Scientist: The target is a peptidase M15A C-terminal domain-containing protein from unclassified Microviridae.

Target sequence: MEKYNHIKYFKPYEFLYSQTAKVRGIDNCPTDWLIYSNLFYLAYMLDHLRNVYGRPLAITSGYRCPILNKAIGGVRNSRHLYGLAVDIRCLHNTDYEKIYQIIGKYARFIKYYSDKHYIHVDFTREMLVSFYHYNIPAYEK

Starting minibinder: MSEAEELADFFKDFLEEALGKDASEITEEEVNKFVSGLPGLESSLRSEIHREILELLKEEKEEEEEE

Predicted complex (target, then binder):
């Protein structure tokens, strides 16, 4: 019997996986229900991106616990700490342009780091929840 | 499907990862301990998610027994 799951392309563990955490023995697990819920809405947004983009997307960084964020050299108030940001592998600018056209209007901040081959995108919780309920672009804040 | 049901299904997968167990092997006590140990969210939504997780695990056990 199939479960009712609207998120088809991303398993929850993809947002917690980190090679750095594995190598260093860091338990990268959220300790707050709010973060878990943020990850759900983030996954819902990424599923939309994957469906429209039509090609696989690799998450290189999702949730980061404080110890992991420090180990990676992330900024102190990174949205990765709250399950509101994701880094997506992106080798080519033309692929970034396609991804930007799909999700740029829903994002708080999006940037392509071409020298490191990833896109950073982040949101507020309000933006993600609004997309889940209404499928509307984030309002400018 | 309700927002609580969708959240519960998503959390079930996190719970499996956190415990290193398949859903059919997770006990109600383990769910209660995990859910009660985390702050956040409104209490009514947490209660709904908690209930839905237990229902999903019950369904998984029933499906396994039928096979």
């Amino acid at each position: 019997m199939e479960k009712y799951n609207h998120i088809k392309y991303f398993k929850p563990y993809e947002f917690l996986y980190s090679q750095t955490a594995k190598v260093r023995g860091i338990d990268n697990c959220p300790t707050d229900w709010l973060i878990y819920s943020n990850l759900f809405y983030l996954a819902y947004m990424l599923d939309h991106l994957r469906n429209v983009y039509g090609r696989p997307l690799a998450i290189t960084s999702g949730y980061r616990c404080p110890i992991l964020n420090k180990a990676i050299g992330g900024v102190r108030n990174s949205r990765h700490l709250y399950g509101l940001a994701v880094d997506i592998r992106c080798l080519h600018n033309t692929d970034y342009e396609k991804i930007y056209q799909i999700i740029g209007k829903y994002a708080r901040f999006i940037k392509y780091y071409s020298d490191k081959h990833y896109i950073h995108v982040d949101f507020t919780r309000e933006m993600l929840v609004s997309f889940y309920h209404y499928n509307i672009p984030a309002y400018e804040k | 499907m309700s927002e609580a049901e969708e959240l519960a299904d998503f959390f079930k997968d996190f719970l499996e990862e956190a415990l290193g167990k398949d859903a059919s092997e997770i006990t109600e006590e383990e769910v209660n301990k995990f859910v009660s140990g985390l702050p956040g969210l409104e209490s009514s939504l947490r209660s709904e998610i908690h209930r839905e997780i237990l229902e999903l695990l019950k369904e998984e056990k029933e499906e396994e027994e039928e096979e």

Colleague: All structures and effects on binding here are computed, not measured.

Scientist: The first step swaps binder E3→I and E6→L. In helix 1, these glutamates hydrogen-bond to the target, E3 with Y41 and E6 with H6 and Y132. What happens?

Colleague: Predicted affinity is far lower, with no reliable pose. Losing either residue's hydrogen bonds could be responsible.

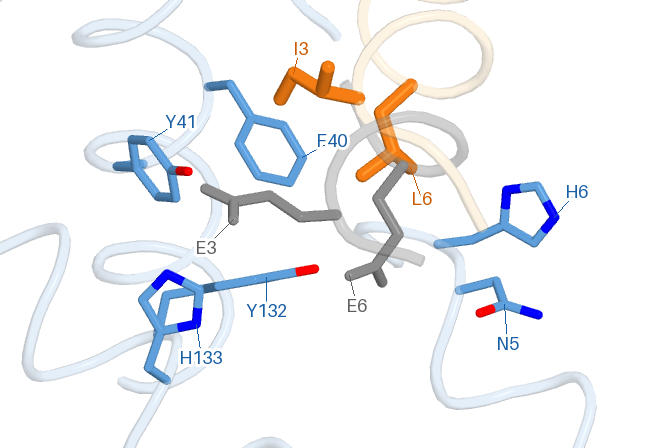
E3→I and E6→L near target H6, Y41 and Y132, with old side chains gray, new ones orange and target residues blue. These views use one predicted model apiece and draw its polar contacts as dashes; the text counts only contacts that most of the models share.

Scientist: What about L7→M, D9→Q and E60→Q? L7 touches target S37 and F40, D9 hydrogen-bonds to target N5, and E60 pairs with target K3.

Colleague: Predicted affinity is essentially unchanged, so the starting design stays. Methionine still reaches target F40, while the hydrogen bond and salt bridge disappear, suggesting neither is essential.

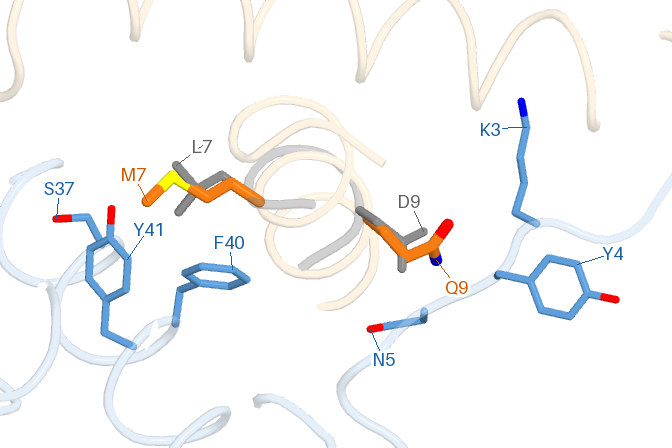
L7→M and D9→Q near target N5, S37 and F40.

Scientist: And F10→V with R46→Y? F10 nestles among target I7, P12, L39, F40 and A43; R46, in helix 3, meets target W33.

Colleague: That is expected to hurt badly, and no dependable pose emerges. Valine may underfill the hydrophobic pocket, though R46 changes too.

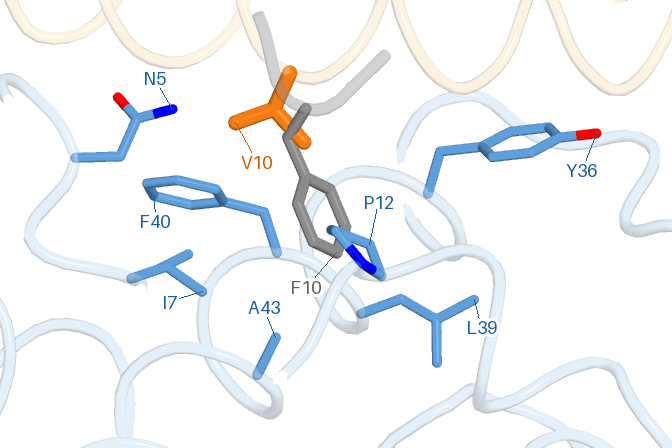
F10→V among target I7, P12, L39 and F40.

Scientist: Next come F14→Y, E17→D and G40→I. F14 contacts target P12, L16, Y36 and L39, E17 meets target Y13, and loop residue G40 grazes target W33.

Colleague: They are predicted to destabilize the complex greatly, leaving its arrangement uncertain. Possibly the hydroxyl suits that greasy patch poorly, or the loop needs glycine's flexibility.

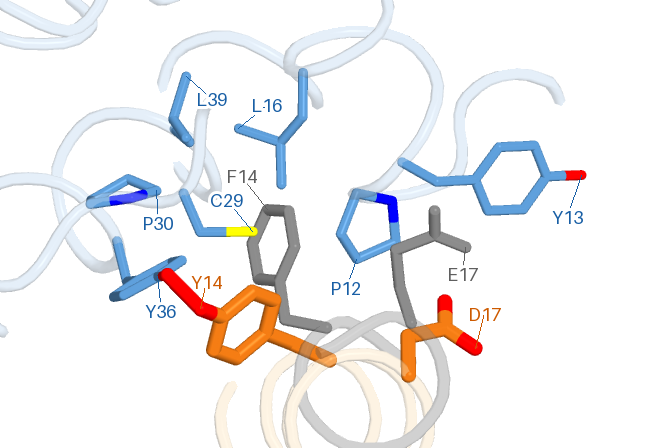
F14→Y and E17→D near target P12, Y13 and L16.

Scientist: Suppose E6→L comes with E17→Y? E6 lies against target H6, F40 and Y132, and E17 against target Y13.

Colleague: Predicted affinity is higher, making this the best design so far. Leucine contacts target Y4, F40 and Y132; tyrosine spans target Y13 and L16. Both plausibly bury more nonpolar surface. This also casts suspicion on E3→I in the first step.

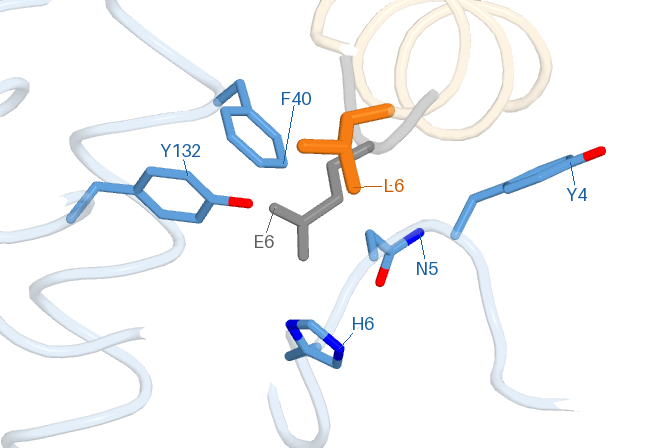
E6→L near target Y4, F40 and Y132.

Scientist: From there, L7→V, F11→I and R46→L? L7 rests on target S37 and F40, F11 on target W33 and Y36, and R46 on target W33.

Colleague: Predicted affinity drops sharply, without a trustworthy pose. Valine and isoleucine branch close to the backbone and may fit these helix positions poorly.

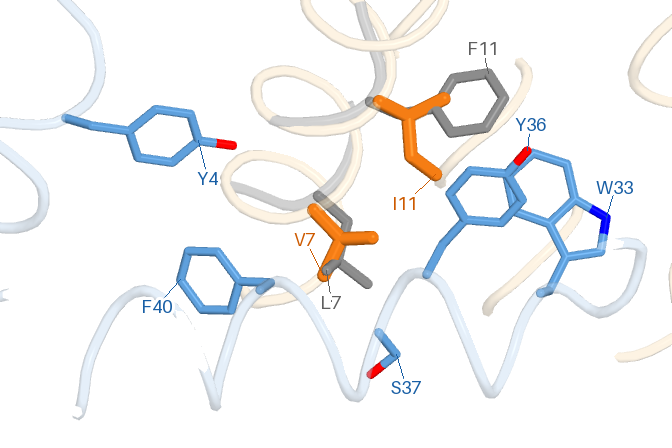
L7→V and F11→I near target W33, Y36 and F40.

Scientist: How about L6→W, L7→V and F11→Y? L6 and L7 share target F40, while F11 meets target W33 and Y36.

Colleague: The combination is expected to hurt severely, again with no settled pose. Added bulk could crowd the interface, but L7→V is common to both steps.

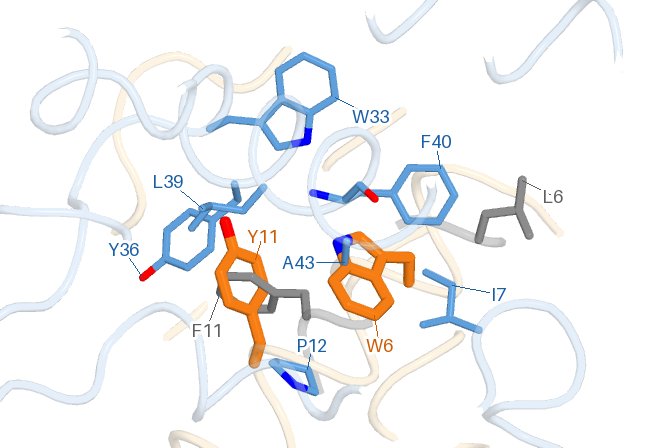
L6→W and F11→Y with target W33, Y36 and F40.

Scientist: What of E3→D, D9→K and F34→Q? E3 hydrogen-bonds to target Y41, D9 now touches target Y4, and F34, in helix 2, brushes target Y36.

Colleague: Predicted affinity is much lower. Lysine keeps its contact, glutamine has none that persists, and aspartate loses the hydrogen bond, probably being too short. Removing F34 might also loosen the binder's fold.

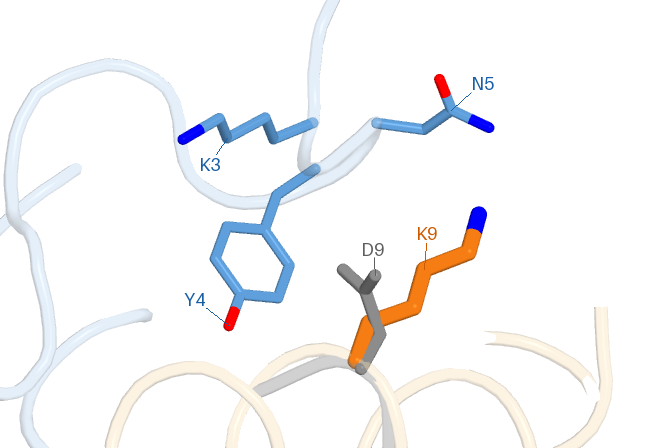
D9→K near target K3, Y4 and N5.

Scientist: And E3→D with L38→K and R46→K? E3 bonds to target Y41, loop residue L38 touches target T31 and W33, and R46 also meets W33.

Colleague: These are predicted to destabilize the complex strongly, and the pose is unresolved. Besides shortening E3, they put a charge where leucine covered a target ring, which may be costly.

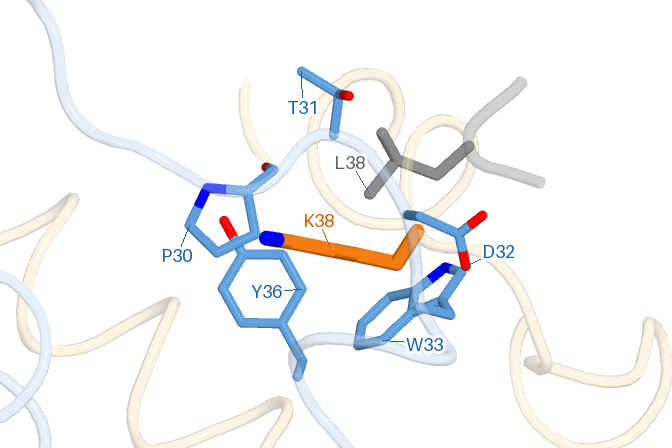
L38→K overlaid on the earlier pose, near target T31, W33 and Y36.

Scientist: Consider L6→R, Y17→W and D22→K. L6 contacts target Y4, F40 and Y132, binder Y17 contacts target Y13 and L16, and D22 has no stable partner.

Colleague: Expect them to hurt greatly. The binder docks differently, with tryptophan among target I7, P12, L39 and F40, where binder F10 sat. Neither arginine nor lysine holds a contact, so the new packing apparently cannot replace the old.

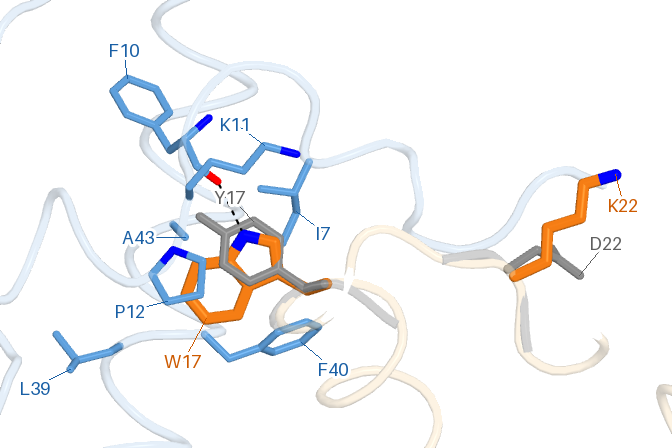
Y17→W and D22→K, with the old binder overlaid on the new pose, and target I7, P12 and F40.

Scientist: What do D13→E, F14→I and S44→D do? D13 touches target P12, F14 covers target P12, L16, Y36 and L39, and S44 makes no lasting contact.

Colleague: Together they are predicted to stabilize the complex and are kept. Glutamate stays on target P12, isoleucine retains all but target L39, and aspartate remains unengaged. Position 14 evidently needs no ring, but the contacts don't explain the gain.

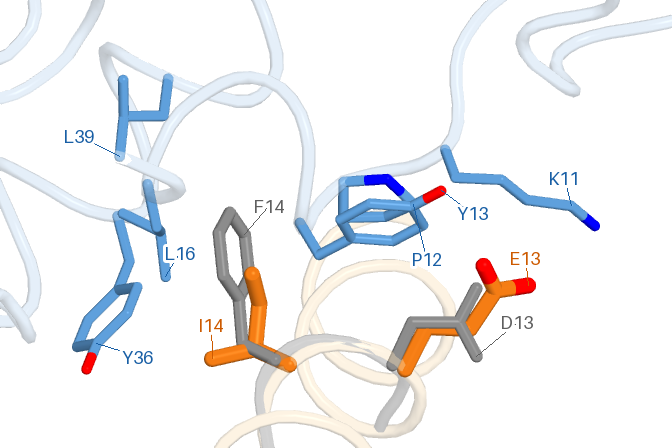
D13→E and F14→I near target P12, L16 and Y36.

Scientist: And L7→Q alone, replacing the leucine against target S37 and F40?

Colleague: Predicted affinity is lower, although glutamine still touches target F40 and hydrogen-bonds to target S37 and Y41. Those bonds probably don't repay stripping water from an amide.

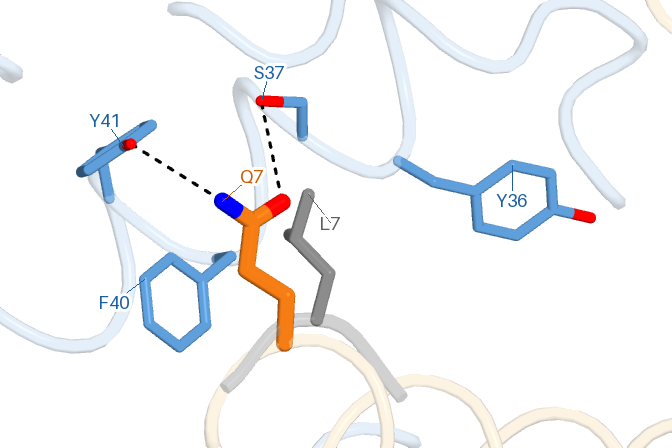
L7→Q near target S37, F40 and Y41.

Scientist: Then S36→N, P39→K and L41→M? S36 has no steady partner. In the loop, P39 touches target D32 and pairs backbones with target W33, while L41 contacts target W33, L34 and S37.

Colleague: This trio is expected to help and becomes the best design so far. K39 makes backbone hydrogen bonds with both target T31 and W33, methionine touches only W33, and asparagine stays free. Unlike proline, lysine has a backbone NH to donate, which may contribute.

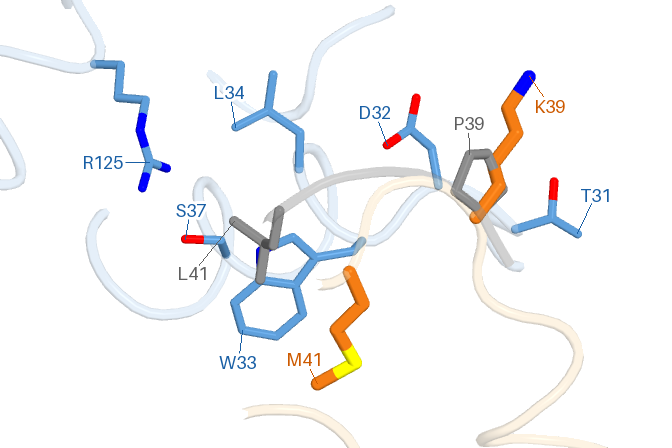
P39→K and L41→M near target T31, D32 and W33.

Scientist: How do F10→L, K39→R and M41→I fare? F10 sits among target I7, P12, L39 and F40, K39 bonds to the target backbone, and M41 touches target W33.

Colleague: Predicted affinity falls steeply. The loop keeps its contacts, but leucine gains target Y36 while losing I7 and L39, and binder E3 lets go of target Y41. An underfilled pocket seems plausible.

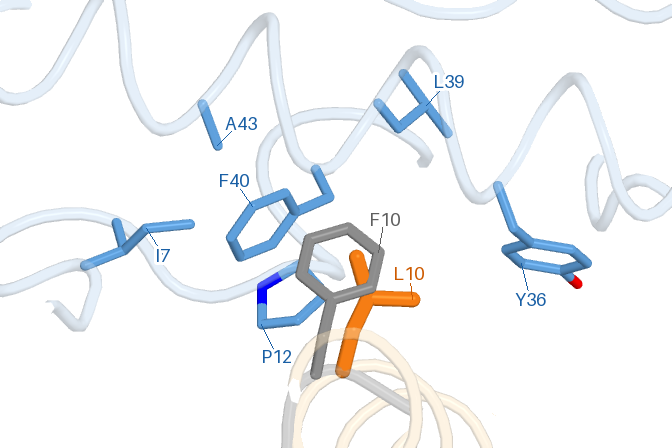
F10→L among target I7, P12, Y36 and L39.

Scientist: What about E3→Y, L6→N and F10→Y? E3 bonds to target Y41 and touches target F40 and Y132, L6 meets target H6 and F40, and F10 occupies its pocket.

Colleague: They are expected to hurt considerably. Y3 keeps only target Y41, N6 hydrogen-bonds to target Y132, and Y10 loses target I7. Polar groups may be unwelcome around target F40.

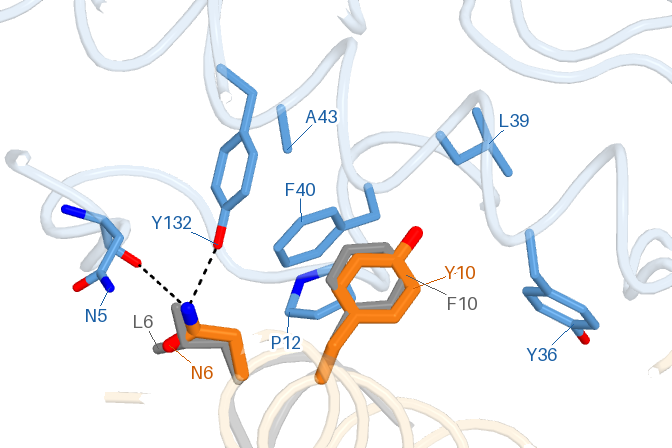
F10→Y and L6→N near target P12, F40 and Y132.

Scientist: And E13→L with I49→E? E13 touches target P12 and now forms a salt bridge with target K11; I49, in helix 3, meets target W33.

Colleague: Predicted affinity is far lower, with no credible pose. The salt bridge cannot form, and a charge at 49 might disturb hydrophobic packing.

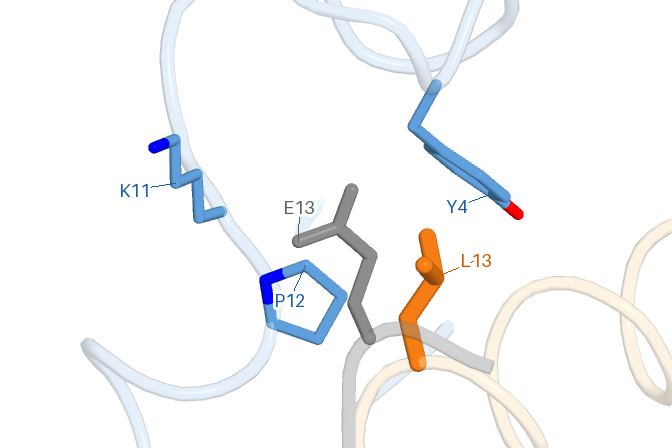
E13→L near target K11 and P12.

Scientist: What about just F11→L, at the contact with target W33 and Y36?

Colleague: It is predicted to stabilize the complex and is kept. Leucine touches both rings, binder L38 regains target W33, and binder E3 bonds to target H133, though E13's salt bridge goes. Perhaps the smaller side chain lets its neighbors settle.

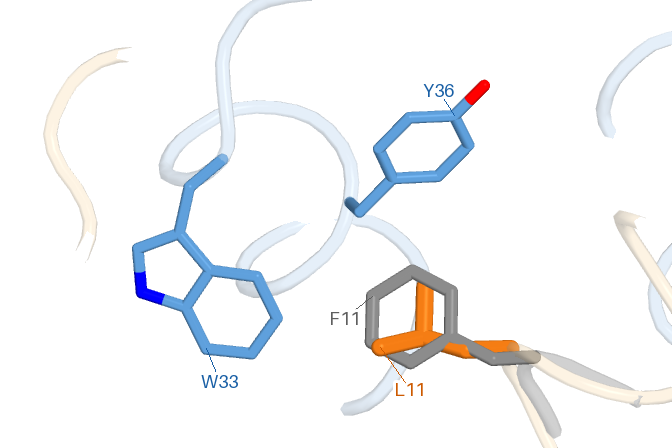
F11→L beside target W33 and Y36.

Scientist: Which design is best overall?

Colleague: That one, with far higher predicted affinity than the start. It carries E6→L, F11→L, D13→E, F14→I, E17→Y, S36→N, P39→K, L41→M and S44→D.

Final sequence: MSEAELLADFLKEILEYALGKDASEITEEEVNKFVNGLKGMESDLRSEIHREILELLKEEKEEEEEE

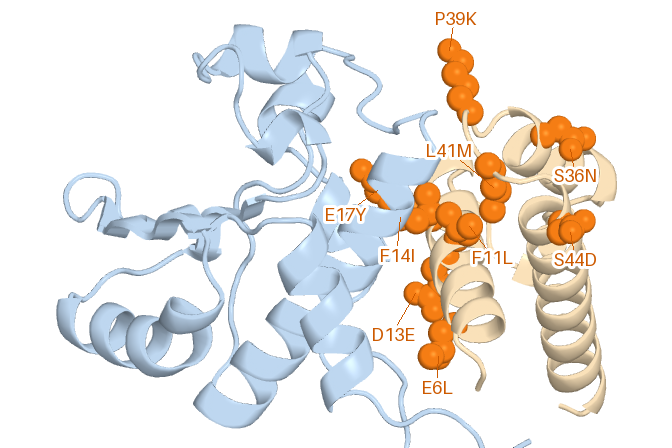
The final complex, target pale blue and binder pale orange, with changed side chains as orange spheres.

Scientist: So what does this target want?

Colleague: The predictions favor a hydrophobic face on helix 1: leucines at 6 and 7 against target F40, phenylalanine at 10 in the pocket by target I7 and L39, leucine at 11 against target W33 and Y36, and isoleucine at 14 and tyrosine at 17 over target L16. They also favor glutamate at 3, long enough to reach target Y41, and a loop whose backbone at 39 pairs with target T31 and W33, flanked by nonpolar residues at 38 and 41.

They disfavor polar glutamine at 7. Replacing E3 or F10, putting valine at 7, and adding charge at 38 or 49 also look risky, though those swaps only appear in combinations.